A largely helical site poses an awkward chemical problem: a binder has to cover small alanines and bulkier hydrophobic side chains while accommodating the charged residues beside them. Here that surface belonged to a DUF465 domain-containing protein from Aureimonas, and the binder was a nanobody.

Target sequence: MGDQEQAALRLQASRLRQEHADFDAAINAMELLGCDRLQIQRMKKKKLAVKDRLQDVEDQIIPDISA

Starting nanobody: QVQLQESGGGLVQPGGSLRLSCTASESISSLVLMGWYRQISGKERELVARIIIGPSYMDYSDSVKGRFTITRDNTKNTVYLQMNSLKRGDTAVYYCNAVRDIGGGIEEIWGQGTQVTVSS

Backbone model:
Amino acid sequence: MGDQEQAALRLQASRLRQEHADFDAAINAMELLGCDRLQIQRMKKKKLAVKDRLQDVEDQIIPDISA
Amino acid sequence: QVQLQESGGGLVQPGGSLRLSCTASESISSLVLMGWYRQISGKERELVARIIIGPSYMDYSDSVKGRFTITRDNTKNTVYLQMNSLKRGDTAVYYCNAVRDIGGGIEEIWGQGTQVTVSS
């Protein structure tokens, strides 16, 4: 897999990590506000889907092992 | 303190359209959530639409899904609610809502509300 492909995967992983954190912050806020349980469960499902996609992307990244 | 200013309410016929605007006094990119609630006379305030600011994920109540669209413009610190195919049951005061992370909890901010009346 080429260097351009690896750079694109690392960028995508970075974006998915941020998206996961943003969903997590929103879910925590909704729980503190006592928002509707179905709404919160939809957000949790989205957060899980983001996590699954992140793992798939990360599985394709060759670790940068510099010595 | 973040303050929210709504505009765009008014009188419209059934089947008509309106666009509500909500402008924040500070940058919306630092907020966690923004959205619209409404209070139909004699009922509790209910969610209409919500956007998670980071990923721009939108959620809608079932009663408006397919008719209303929430969008944002970060350059104007504004969130919009496009309301199409309006029904008499949409008559309510519409409130803008925002949620900020304050480092040990959350701050919920409300606008003053704007009246939407759907009447023939």

Nothing was measured in a lab: the structures were predicted, and every effect was judged by computation. Numbering runs sequentially along each chain, without an antibody scheme. Each variant was made from the incumbent, the best design up to that point.

## Variant 1: Ile at 32

The CDR1 swap p.Val32Ile was predicted to be beneficial and was carried forward. Valine had rested against target Ala25 and Ala26, whereas isoleucine engaged only Ala26 in this model. An extra methylene can bury more nonpolar surface, but the contacts did not explain the gain.

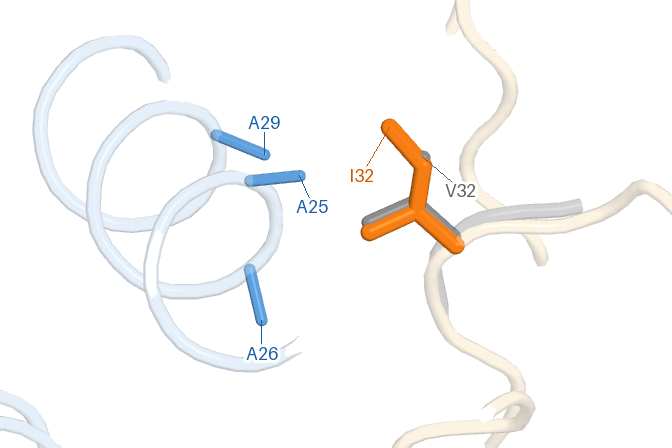
The p.Val32Ile swap, with the old side chain in gray, the new one in orange, and target Ala25, Ala26 and Ala29 in blue. Each close-up shows one of several predicted models, with close polar atoms joined by dashes; the description keeps to bonds found in a majority of the models.

## Variant 2: Trp at 59

Computed binding went down with p.Asp59Trp in CDR2. Aspartate had formed a salt bridge with target Arg42 and lain against Met43. Tryptophan met target Gln39 instead, and the binder's framework Leu47 lost its contact with that residue. Giving up the charge pair was a likely cost, and Asp59 stayed.

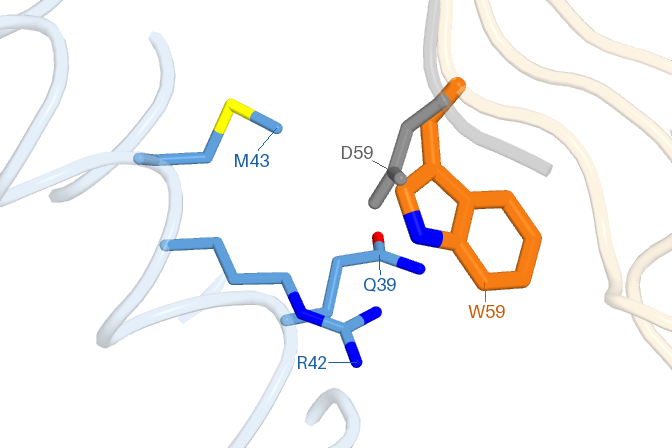
The p.Asp59Trp swap beside target Gln39, Arg42 and Met43.

## Variant 3: Phe at 33

With p.Leu33Phe in CDR1, the nanobody was predicted to bind more tightly and became the incumbent. Leucine had only grazed target Ala26 and Met30, while phenylalanine settled against both and reached Ala29. Alanines leave room on a helix face, which the broad ring probably filled well enough to outweigh a lost contact between binder Ile52 and target Phe23.

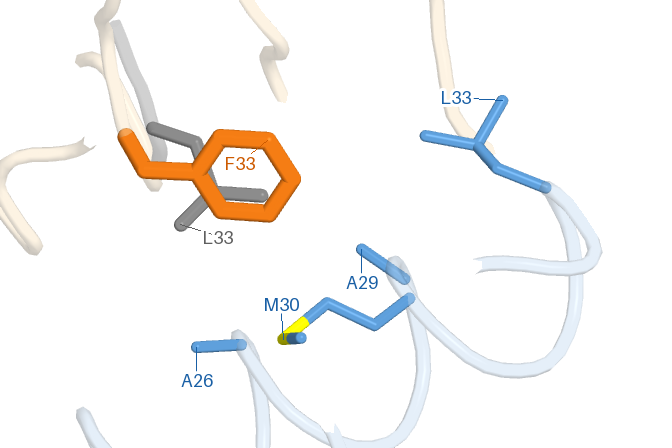
The binder's p.Leu33Phe swap with target Ala26, Ala29, Met30 and Leu33.

## Variant 4: Ile at 57, Asp at 108

The pair p.Tyr57Ile + p.Glu108Asp was predicted to bind far worse. In CDR2, isoleucine kept tyrosine's contacts with target Phe23 and Lys46 but missed Met43. In CDR3, the shorter aspartate scarcely reached target Leu33, where glutamate had packed. Other contacts came and went across the interface. Reduced reach may have hurt at either position, but this variant could not apportion the blame.

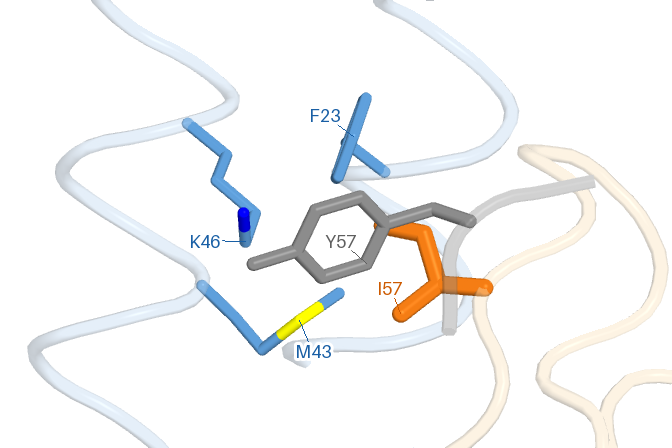
The p.Tyr57Ile swap with target Phe23, Met43 and Lys46.

## Variant 5: Phe at 31, Pro at 58

Computed binding went up with p.Leu31Phe + p.Met58Pro, and both swaps joined the incumbent. Neither position, in CDR1 and CDR2 respectively, touched the target consistently before or after. Binder Ile52 did regain target Phe23, so an indirect effect on loop shape was plausible. Proline restricts the backbone, but neither swap was tested alone.

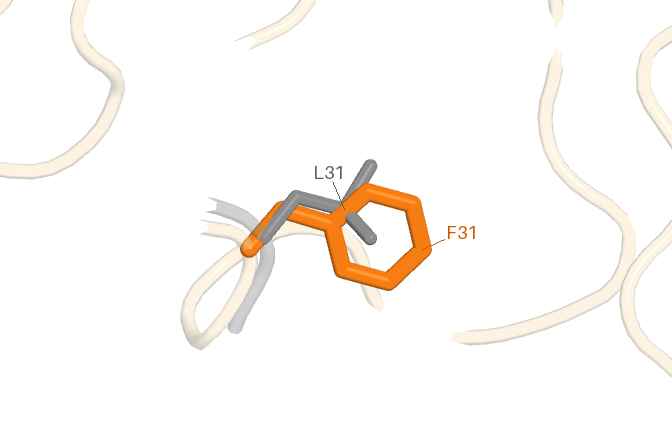
The p.Leu31Phe swap, with no target residue near enough to draw.

## Variant 6: Val at 52

Trimming CDR2 with p.Ile52Val was predicted to be neutral, so Ile52 remained. Valine covered the same target residues, Phe23, Ala26 and Met43, although binder Asp59 slipped off Met43. Either branched side chain seemed sufficient for this hydrophobic patch.

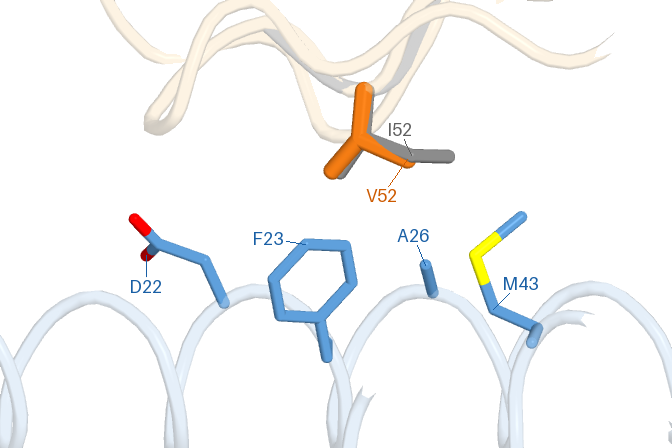
The p.Ile52Val swap among target Asp22, Phe23, Ala26 and Met43.

## Variant 7: Leu at 99 and 106

In CDR3, p.Val99Leu + p.Ile106Leu was predicted to be strongly deleterious. Binder residue 99 added target Ala29 to its contact with Leu33, while residue 106 kept Ala29 but lost target Leu32 and Leu33. Binder Ile32 also lost target Ala25, and binder Phe33 lost Ala26 and Ala29. The two leucines may together have crowded CDR1 away from the helix.

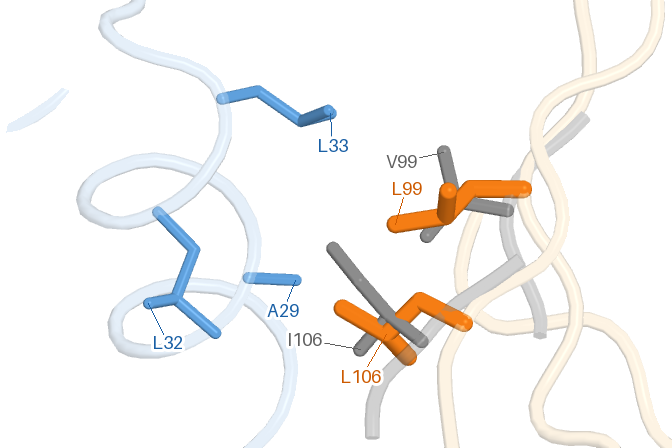
The p.Val99Leu + p.Ile106Leu swaps with target Ala29, Leu32 and Leu33.

## Variant 8: Thr at 54

The CDR2 variant p.Gly54Thr was predicted to bind much more weakly. Threonine pressed against target Asp22, which glycine had merely brushed, so added contact was no guarantee of improvement. The loop may have needed glycine's backbone freedom or its lack of bulk.

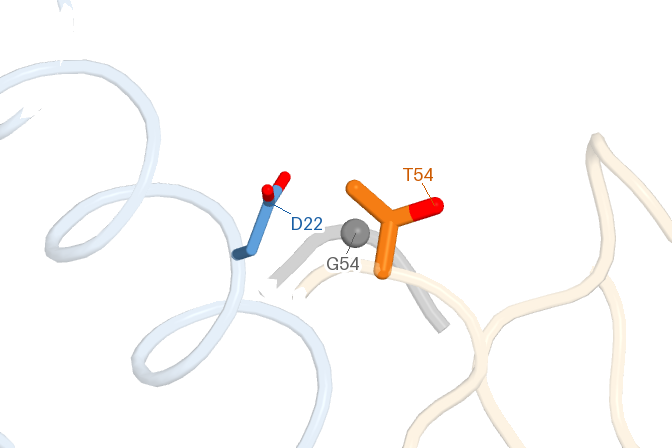
The p.Gly54Thr swap next to target Asp22.

## Variant 9: Ile at 108

The swap p.Glu108Ile was predicted to be harmful. Both side chains lay against target Leu33, leaving no obvious explanation in the contacts. Glutamate possibly suited this CDR3 position because its methylenes could touch leucine while its charge stayed in water.

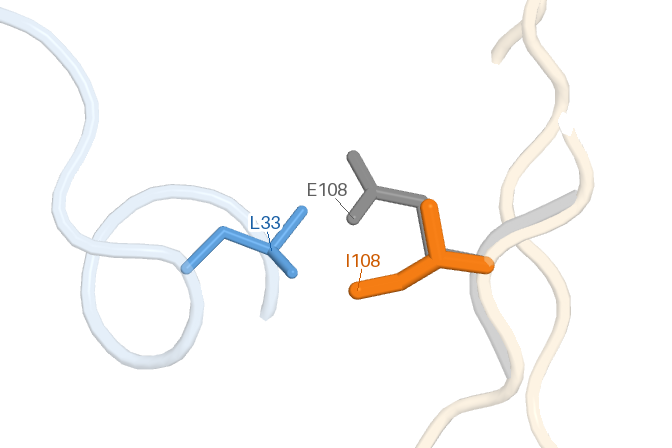
The p.Glu108Ile swap next to target Leu33.

## Variant 10: Leu at 33

Computed binding fell with the reversion p.Phe33Leu. Of the ring's target partners, Ala26, Ala29 and Met30, leucine retained only Ala26. This supported the reading of variant 3, now in a background carrying Phe31 and Pro58.

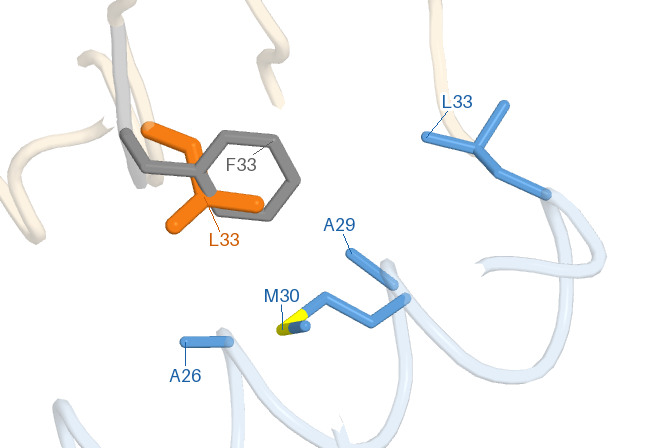
The binder's p.Phe33Leu swap facing target Ala26, Ala29, Met30 and Leu33.

## Variant 11: Val at 33

With p.Phe33Val, the nanobody was predicted to bind worse than the incumbent. Valine likewise held target Ala26 and gave up Ala29 and Met30. Hydrophobic character apparently needed enough reach to go with it.

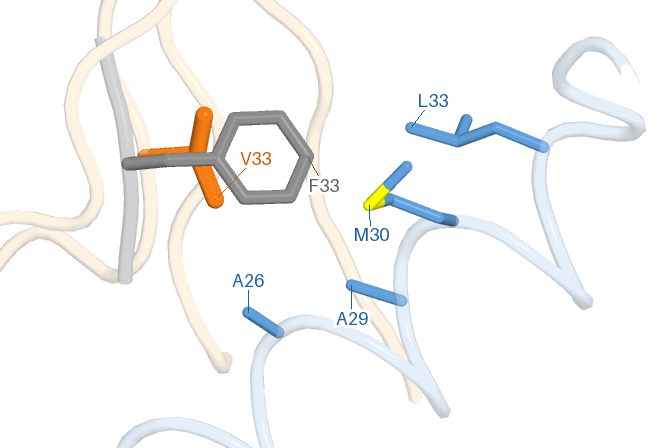
The p.Phe33Val swap facing target Ala26, Ala29, Met30 and Leu33.

## Variant 12: Gly at 33, Val at 57

Computed binding dropped sharply with p.Phe33Gly + p.Tyr57Val. Glycine kept none of the ring's contacts, and valine held target Phe23 and Lys46 but lost Met43. Binder Ile32, Ile52 and Ile106 also lost target Ala25, Phe23 and Leu32, respectively. Removing two aromatic side chains probably loosened the packing of all three loops.

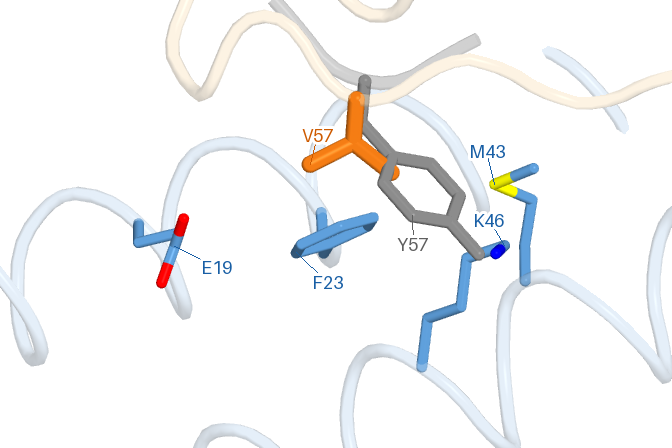
The p.Tyr57Val swap with target Glu19, Phe23, Met43 and Lys46.

## Variant 13: Met at 50, Arg at 54

The CDR2 pair p.Arg50Met + p.Gly54Arg was predicted to be very harmful. Methionine traded a hydrogen bond to target Gln39 for packing against Met30, and the new arginine formed a salt bridge with target Asp22. Meanwhile, binder Ile32 and Phe33 lost contacts along the target's alanines. Variant 8 made the loss of glycine a reasonable suspect, though either swap could have contributed.

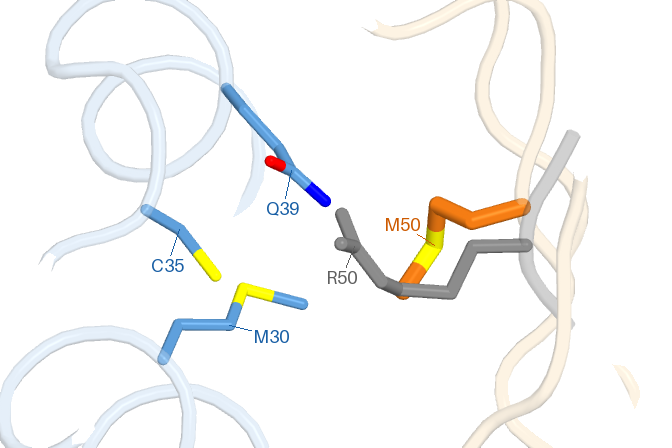
The p.Arg50Met swap with target Met30, Cys35 and Gln39.

## Variant 14: Leu at 32, Thr at 54

The combination p.Ile32Leu + p.Gly54Thr was predicted to bind far more weakly. Leucine kept target Ala25 but lost Ala26, threonine only skimmed Asp22 as glycine had, and contacts around target Gln39 rearranged. Since p.Gly54Thr alone had caused a large predicted loss, little could be concluded about the leucine.

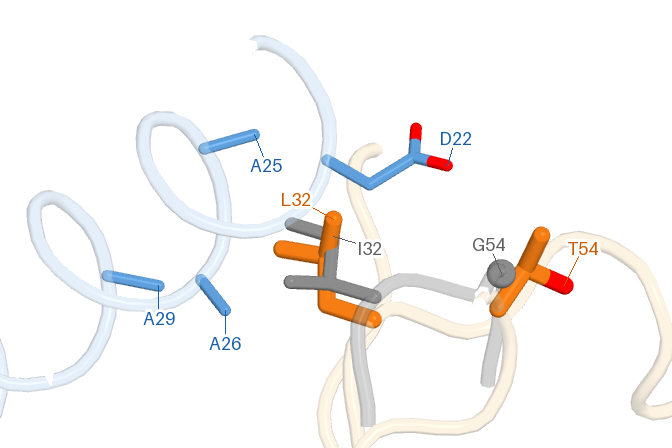
The p.Ile32Leu + p.Gly54Thr swaps with target Asp22, Ala25, Ala26 and Ala29.

## Variant 15: Val at 106

The CDR3 swap p.Ile106Val was predicted to be harmless, but did not displace the incumbent. Valine preserved the contacts with target Ala29, Leu32 and Leu33. Its beta branch, shared with isoleucine, may have mattered more than its length.

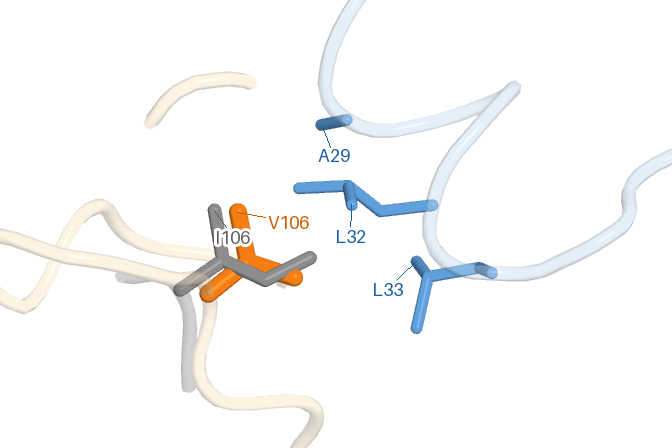
The p.Ile106Val swap against target Ala29, Leu32 and Leu33.

## Variant 16: Met at 33, Asn at 50

Computed binding stayed about level with p.Phe33Met + p.Arg50Asn, and the incumbent stood. Methionine kept only target Met30, while asparagine lost the hydrogen bond to Gln39 and made just glancing contact with it and Met30. Binder Ile32 also lost target Ala25. These sparser contacts did not explain the tie, and compensation between the swaps remained possible.

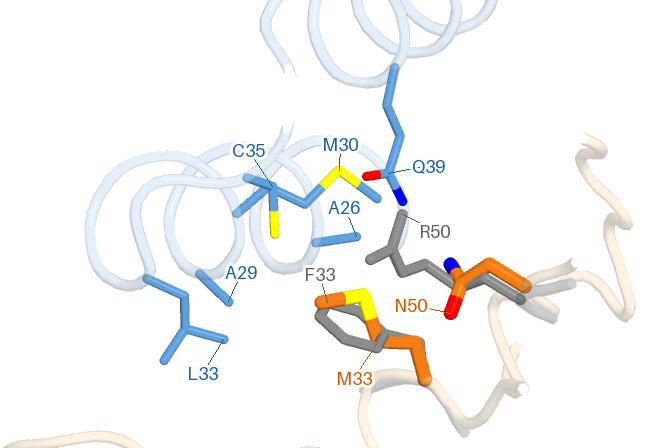
The p.Phe33Met + p.Arg50Asn swaps with target Ala26, Ala29, Met30, Leu33, Cys35 and Gln39.

## What the predictions favored

The best design was variant 5, carrying p.Leu31Phe + p.Val32Ile + p.Leu33Phe + p.Met58Pro. It was predicted to bind far better than the starting nanobody, with a confidently modelled interface.

Final nanobody: QVQLQESGGGLVQPGGSLRLSCTASESISSFIFMGWYRQISGKERELVARIIIGPSYPDYSDSVKGRFTITRDNTKNTVYLQMNSLKRGDTAVYYCNAVRDIGGGIEEIWGQGTQVTVSS

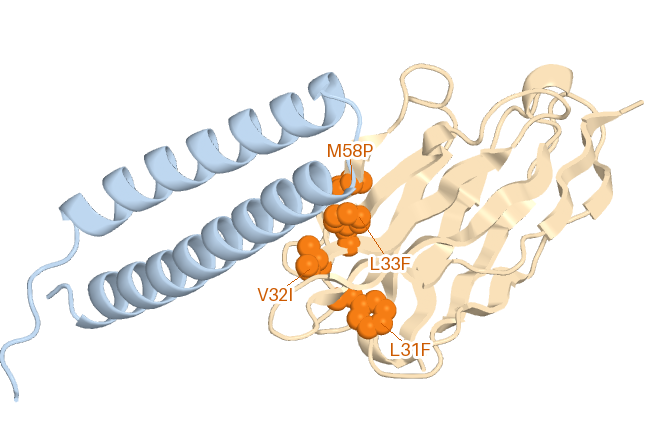
The final complex, with the target in pale blue, the binder in pale orange, and side chains that differ from the start as orange spheres.

The predictions favored closely fitted hydrophobic cover for the target's helices. In CDR1, that meant Ile32 over target Ala25 and Ala26, and Phe33 across Ala26, Ala29 and Met30. Isoleucine or valine served at binder position 52, against target Phe23, Ala26 and Met43, and at 106, against Ala29, Leu32 and Leu33. Binder Tyr57 spanned target Phe23, Met43 and Lys46, while binder Val99 and Glu108 met target Leu33. The binder's Phe31 and Pro58 were favored as a pair, without steady contact of their own. Its Leu47 and Pro55 made contacts but were never varied.

Among polar contacts, the predictions favored keeping binder Asp59 opposite target Arg42, whereas the hydrogen bond from binder Arg50 was dispensable, at least alongside Met33. They argued against leucine or valine at binder position 33, tryptophan at 59, isoleucine at 108, and especially replacing Gly54. Shrinking Tyr57 or placing leucines at 99 and 106 also looked risky, although that evidence came only from paired swaps.